Scientist: The target is an acyl carrier protein from a Comamonadaceae bacterium: MHKETSPMAAPADPRDFIVQLLKEKGPVPEQNIGALNFLETGLIDSFALIKFIFRIEDAYGIAFSPEEMACREIHTVDGLAQLITTKRSAPAPGEEHTA

The starting design is an 85-residue minibinder: SSVLENVLKILVIFANYESDEAAERAERIAREIRRRFGREVSEEERRTLRRLKRRFLEAESFEEGRRVVREMERHLEEILRRLEQ

Predicted structure:
């Protein structure tokens, strides 16, 4: 259950997942974590960020575009969580039932 | 998304944090590959891209990750050369 999370690891709240990923790299401030820019503060580097993004895509079944990955919004916990939520709503792979 | 698009994303983002010249080169590679309908990438080339992505995700240091990104760039350039022939 470590490095490669087994098939049922995605937390319902994306914020919780993002915080989990950040904690793997080091201590995370408890205050105002939603607005934390984890790249500018040096908590993680671009190498770790890229790895986080792909883990998120796998966990939630979504795909970020290159433009979205270049946006500063994904550098904060709230911004990345909001983008995850938006992506989960928009590209519904669909149930068999179309309306 | 395809593994090709994932590797292109890794290359572009990593290069942007490295230098303006690396970023320009990465963006050019991504644009050229996208122009050529990604589906012309062979299964063997795709398998290599998948392995490189895996190695990047498993890398434990910035230096190791950087080395993998250089291999990604070389492989993508090799693909581009084949597509141009």
């Amino acid at each position: 259950m470590h490095k490669e999370t087994s098939p049922m690891a995605a937390p319902a709240d994306p914020r919780d997942f993002i915080v989990q990923l950040l904690k793997e790299k080091g201590p995370v401030p408890e205050q105002n974590i939603g607005a934390l820019n984890f790249l500018e503060t040096g908590l993680i580097d671009s190498f770790a960020l890229i790895k986080f993004i792909f883990r998120i895509e796998d966990a939630y079944g979504i795909a970020f575009s290159p433009e979205e990955m270049a946006c500063r919004e994904i550098h904060t916990v709230d911004g990345l969580a909001q983008l995850i939520t938006t992506k989960r709503s928009a590209p519904a792979p669909g149930e068999e039932h179309t309306a | 998304s395809s593994v090709l698009e994932n590797v292109l994303k890794i290359l572009v983002i990593f290069a942007n944090y490295e230098s303006d010249e690396a970023a320009e080169r990465a963006e050019r590679i991504a644009r050229e590959i996208r122009r050529r309908f990604g589906r012309e990438v062979s299964e063997e080339e795709r398998r290599t891209l998948r392995r490189l992505k895996r190695r990047f995700l498993e890398a434990e240091s910035f230096e190791e990750g950087r080395r993998v990104v250089r291999e990604m760039e070389r492989h993508l350039e090799e693909i581009l050369r084949r597509l141009e022939q």

How does it sit?

Colleague: Every structure and outcome here is computed, not measured. The binder's first helix lays I10, I13 and F14 against target I50, while its K9 forms a salt bridge with target E57. Further along, binder F56, A59 and F62 gather around target F47, and the backbone at binder L57 and A59 hydrogen-bonds to target K51. This design is our initial reference, the best so far.

Scientist: What does K9M/Y17E/G65L do? Besides its salt bridge, K9 hydrogen-bonds to the target's F64 backbone and rests on P66 and M69. Y17 lies against target L39 and S46, and G65 grazes target F47.

Colleague: It is predicted to impair binding. No reliable pose emerges, so there are no new contacts to inspect, and no single replacement can be blamed.

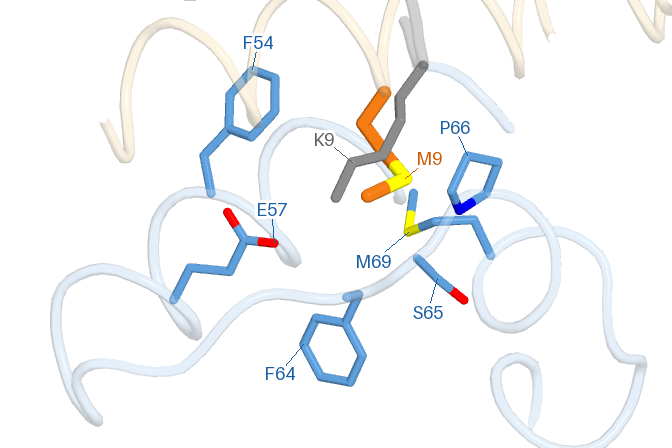
K9M near target E57, F64, P66 and M69, with the old side chain gray, the new one orange and target residues blue. Each close-up shows one of several predicted models, with close polar atoms joined by dashes; only those that persist from model to model count as bonds in the text.

Scientist: And K9L/R54E/A59R? K9 has the contacts just described, binder R54 has no lasting partner, and loop residue A59 touches target F47 and K51.

Colleague: The design is inferior by the score, and its placement is uncertain. Arginine might crowd the loop or repel target K51, but the accompanying replacements obscure the cause.

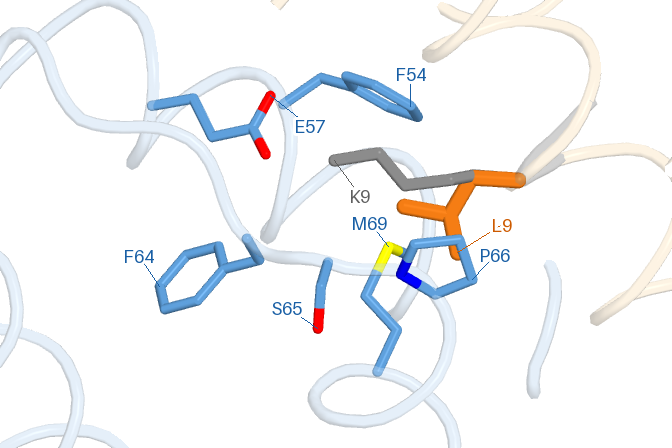
K9L laid onto the earlier design's pose, near target E57, F64, P66 and M69.

Scientist: How about I10F alone? I10 nestles against target I50 and F54.

Colleague: That is predicted to impair binding, leaving no dependable pose. Both residues are hydrophobic, so shape is the likely issue: a rigid ring may not fit where a branched chain does.

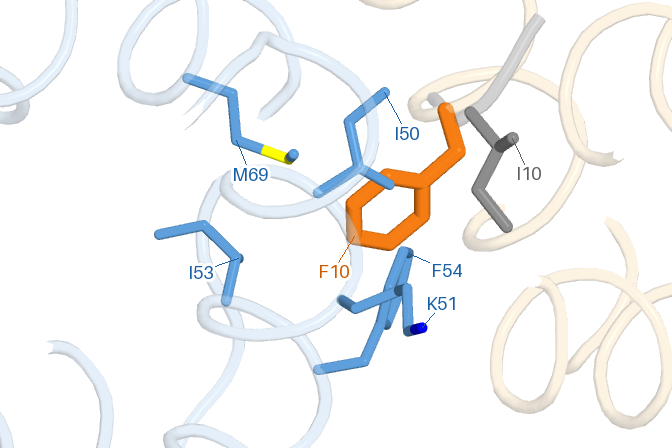
I10F laid onto the earlier design's pose, near target I50, I53 and F54.

Scientist: Take I10V/F56W/A59I. I10 meets target I50 and F54, F56 in the third helix meets F47 and I50, and A59 meets F47 and K51.

Colleague: By the score it is inferior, with the binding mode unresolved. Valine could leave a gap, or the larger residues could crowd target F47. Staying hydrophobic is apparently not enough.

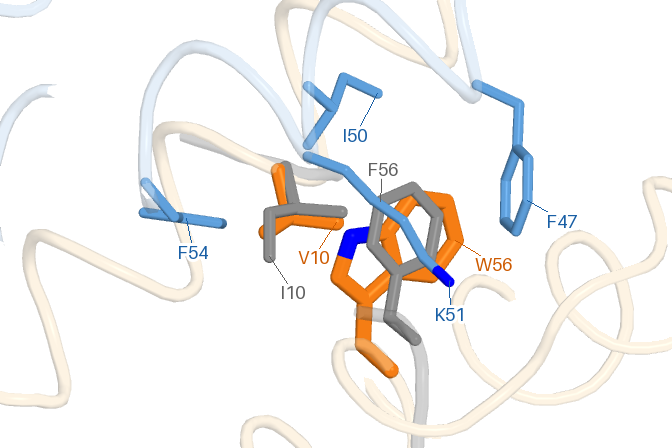
F56W and I10V with target F47, I50, K51 and F54.

Scientist: What about N6Y? N6, early in the first helix, leans on target F54.

Colleague: It is about level by the score, so the reference stays. Y6 still touches F54, but the pose shifts. Binder K9 gains target F54, F14 gains F47 and Y17 gains L49, while binder L57 loses F54. These changes may roughly cancel.

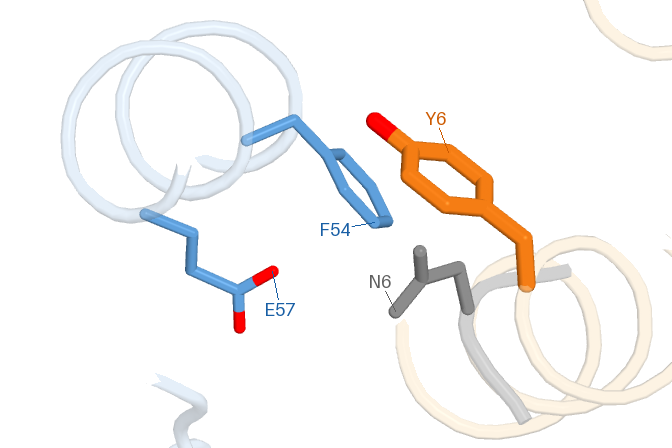
N6Y beside target F54 and E57.

Scientist: Consider K9R/G65A/V69L. K9 pairs with target E57. In the binder's fourth helix, G65 skims target F47 and V69 has no stable target contact.

Colleague: This design is predicted to impair binding and has no trustworthy pose. Arginine preserves the positive charge, but its different shape, or added bulk in the fourth helix, might spoil the fit.

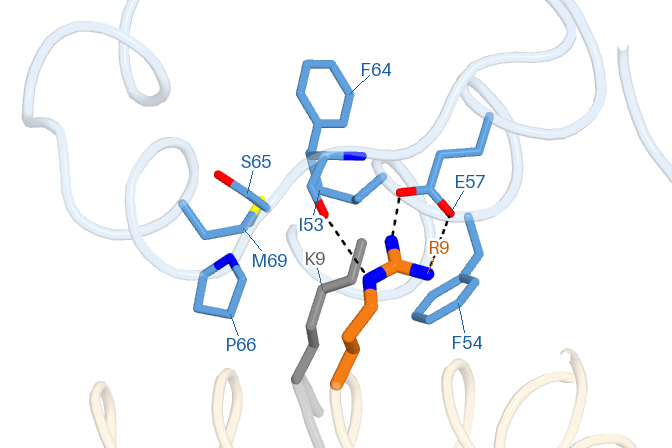
K9R near target F54, E57, F64, P66 and M69.

Scientist: What happens with G65M by itself, given that G65 only brushes target F47?

Colleague: It is far inferior by the score, and the binder cannot be placed with confidence. Glycine's contribution may be the space it leaves, which a methionine would take from F47 or from neighbouring binder helices.

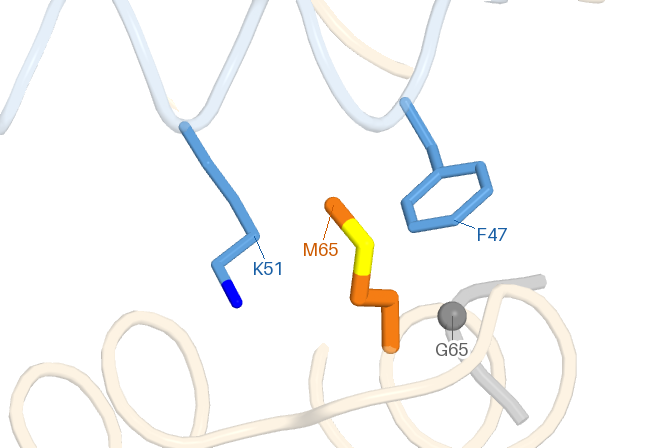
G65M beside target F47 and K51.

Scientist: And K9E, at the lysine that bonds to target E57 and the F64 backbone?

Colleague: The replacement is predicted to impair binding, with no convincing pose. Glutamate would put a negative charge near E57, so repulsion is plausible. That does not show that a positive charge is required.

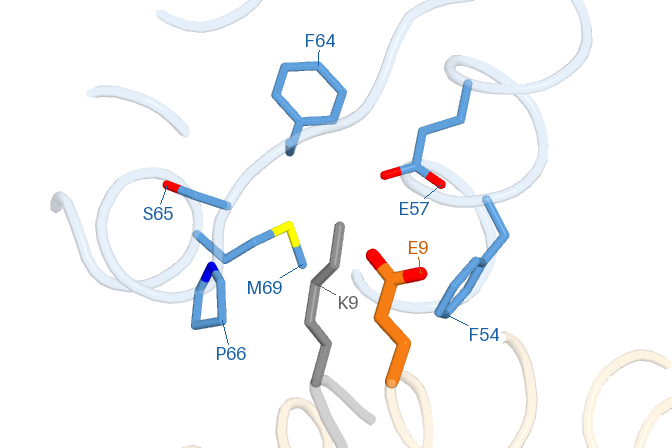
K9E near target E57, F64, P66 and M69.

Scientist: How does G65L fare alone, at the glycine that grazes target F47?

Colleague: It is predicted to impair binding greatly, and the pose is again unsettled. Leucine and methionine each do harm alone, which suggests there is little room here. This replacement could also account for the result of K9M/Y17E/G65L.

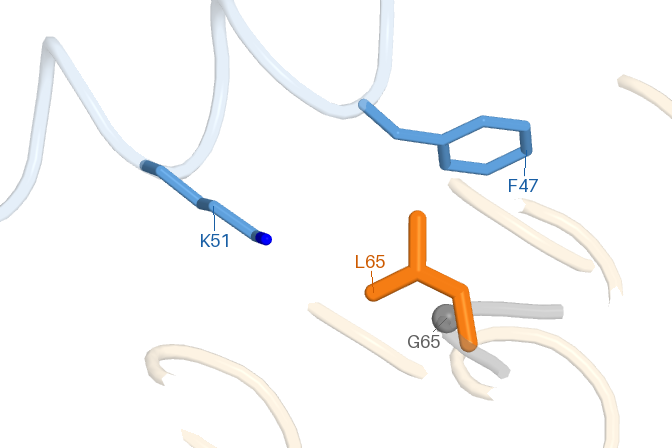
G65L beside target F47 and K51.

Scientist: What of I10N, where isoleucine contacts target I50 and F54?

Colleague: By the score the design is far inferior, and it yields no firm pose. Burying an amide against nonpolar side chains probably costs hydrogen bonds to water without replacing them. Together with I10F, this suggests the site selects for both shape and hydrophobicity.

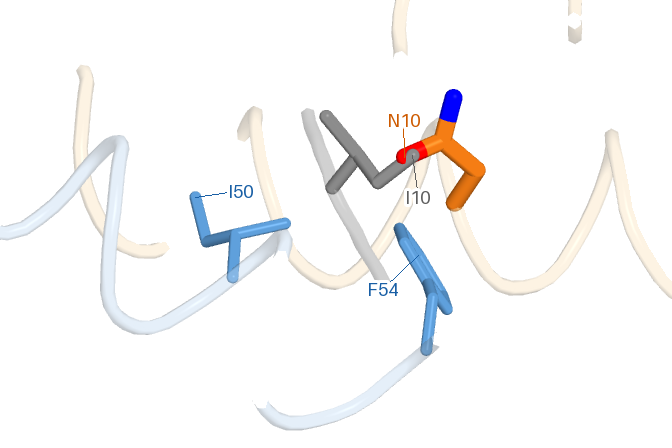
I10N facing target I50 and F54.

Scientist: Then N6W/R54Y/A59K? N6 touches target F54, binder R54 has no regular partner, and A59 sits by target F47 and K51.

Colleague: It is predicted to impair binding, and no clear arrangement appears. Every design that enlarges A59 has fallen behind, hinting at a cramped loop, though none tests that position alone.

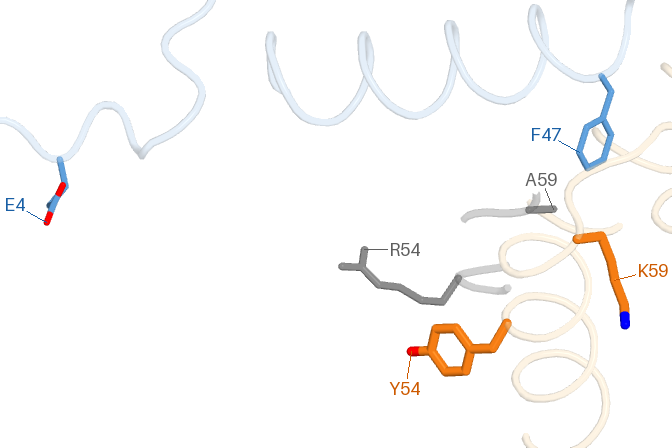
A59K and R54Y with target E4 and F47.

Scientist: What does Y17A do? The tyrosine, in the first helix, rests on target L39 and S46.

Colleague: It is far superior by the score and becomes the reference. A17 only grazes S46, but binder N16 gains a hydrogen bond to the target's A70 backbone, and binder K9 now touches target S65. Removing the ring probably lets the helix settle against the target. A residue can make contacts and still be in the way.

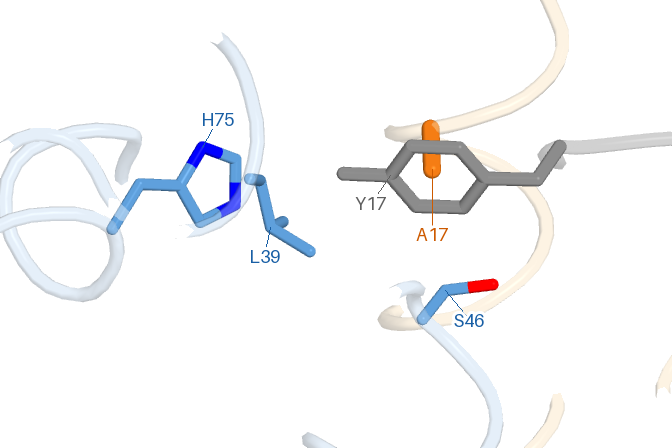
Y17A near target L39, S46 and H75.

Scientist: With Y17A carried forward, how about F14Q/A30P/F56E? F14 lies on target I50, A30 in the second helix skims P66, and F56 covers F47 and I50.

Colleague: That is predicted to impair binding. Q14 trades I50 for a hydrogen bond to target S46, P30 presses on P66, and E56 keeps I50 but loses F47. Binder V12 gains target P66, N16 bonds to the C71 backbone and K53 reaches F54, while binder E27 leaves A70. The gains may not repay the lost aromatic cover, and proline may also strain its helix.

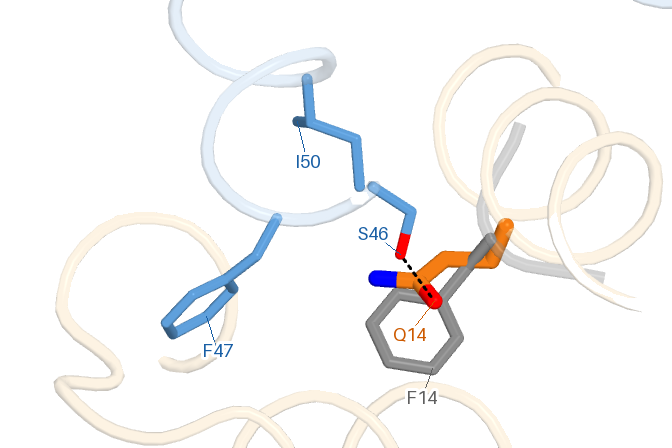
F14Q near target S46, F47 and I50.

Scientist: And I10A/R34G/F56K? I10 and F56 share target I50, and reach F54 and F47 respectively. R34, in the second helix, lies against target P66 and forms a salt bridge with E67.

Colleague: The design is far inferior by the score, with no credible pose. It removes hydrophobic bulk and a charge pair together, and glycine may loosen the helix. Their shares cannot be separated.

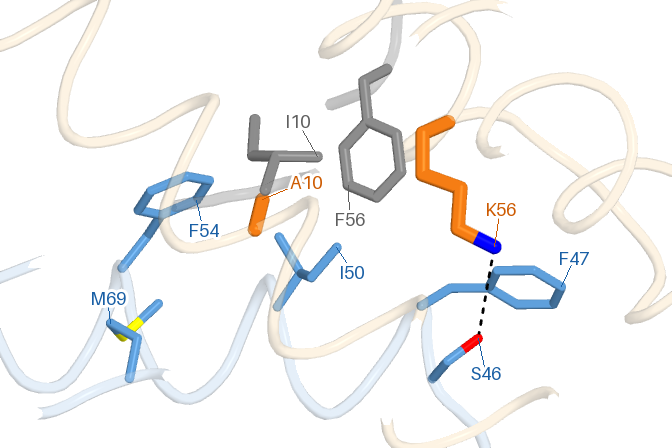
F56K and I10A near target F47, I50 and F54.

Scientist: Consider K9M/E27R/R70E. K9 bonds to target E57 and the F64 backbone, and lies along F64, S65, P66 and M69. Binder E27 touches target A70, and binder R70 has no persistent target contact.

Colleague: It is predicted to improve binding and becomes the reference. M9 gives up the polar bonds but keeps the packing, R27 still touches A70, and E70 stays clear of the target. Methionine may supply lysine's flexible reach without a charge to bury, but the contacts do not single out a cause. The earlier design containing K9M also carried Y17E and the damaging G65L, so it was no fair test.

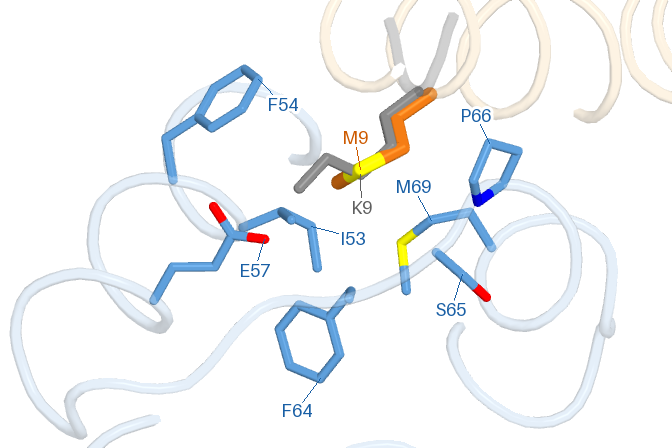
K9M near target E57, F64, S65, P66 and M69.

Scientist: On that reference, what about V12I/A17M/R34F? V12 rests on target M69 and A70, A17 brushes L39 and S46, and R34 contacts P66 and pairs with E67.

Colleague: It is predicted to impair binding substantially. I12 exchanges M69 for P66, M17 still only brushes its neighbours, and F34 has no lasting target contact. Binder K53 gains target F54, but binder N16 loses its bond to A70. The missing salt bridge may matter, and added bulk may unseat the first helix.

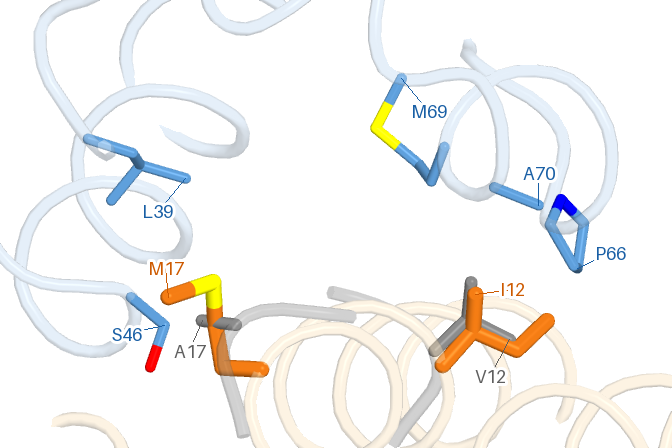
V12I and A17M near target L39, S46, P66, M69 and A70.

Scientist: And N6D, at the asparagine against target F54?

Colleague: Predicted binding is essentially unchanged, so the reference stays. D6 keeps F54 despite bringing its negative charge near target E57. Since tyrosine was also neutral, this position seems tolerant.

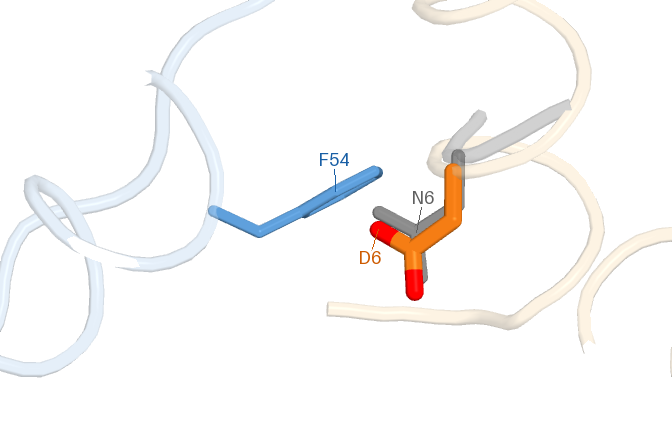
N6D beside target F54.

Scientist: Which design is best overall?

Colleague: The one carrying K9M/Y17A/E27R/R70E. It is far superior to the start by the score, and its interface is predicted with confidence: SSVLENVLMILVIFANAESDEAAERARRIAREIRRRFGREVSEEERRTLRRLKRRFLEAESFEEGRRVVEEMERHLEEILRRLEQ

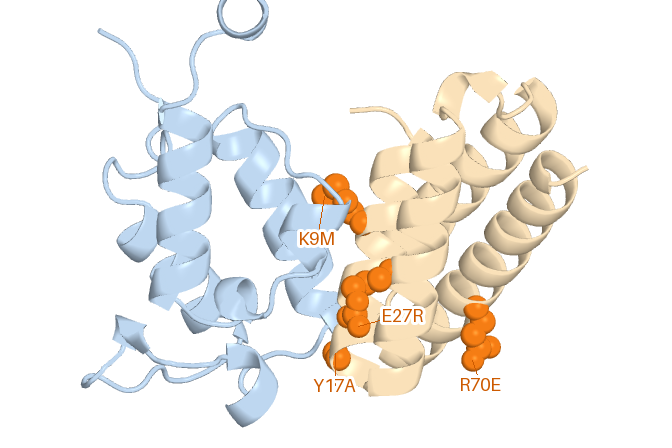
The whole final complex, with the target pale blue, the binder pale orange and the side chains that differ from the start as orange spheres.

Scientist: So what does this target want from a binder?

Colleague: The predictions favor well-fitted hydrophobic cover over target F47, I50 and F54, supplied by binder I10, I13, F14 and F56, with isoleucine preferred at position 10. Binder L8, M9 and V12 extend that cover over the target's stretch from F64 to A70. Around it, the favored design has N16 bonding to the target's M69 and A70 backbone, R34 pairing with target E67, and the backbone at binder 57 and 59 meeting target K51.

The predictions also favor leaving room: alanine at binder 17, glycine at 65 and, less certainly, alanine at 59. They argue against bulk at those positions, phenylalanine or asparagine at 10, glutamate at 9 and, tentatively, polar residues at 14 and 56.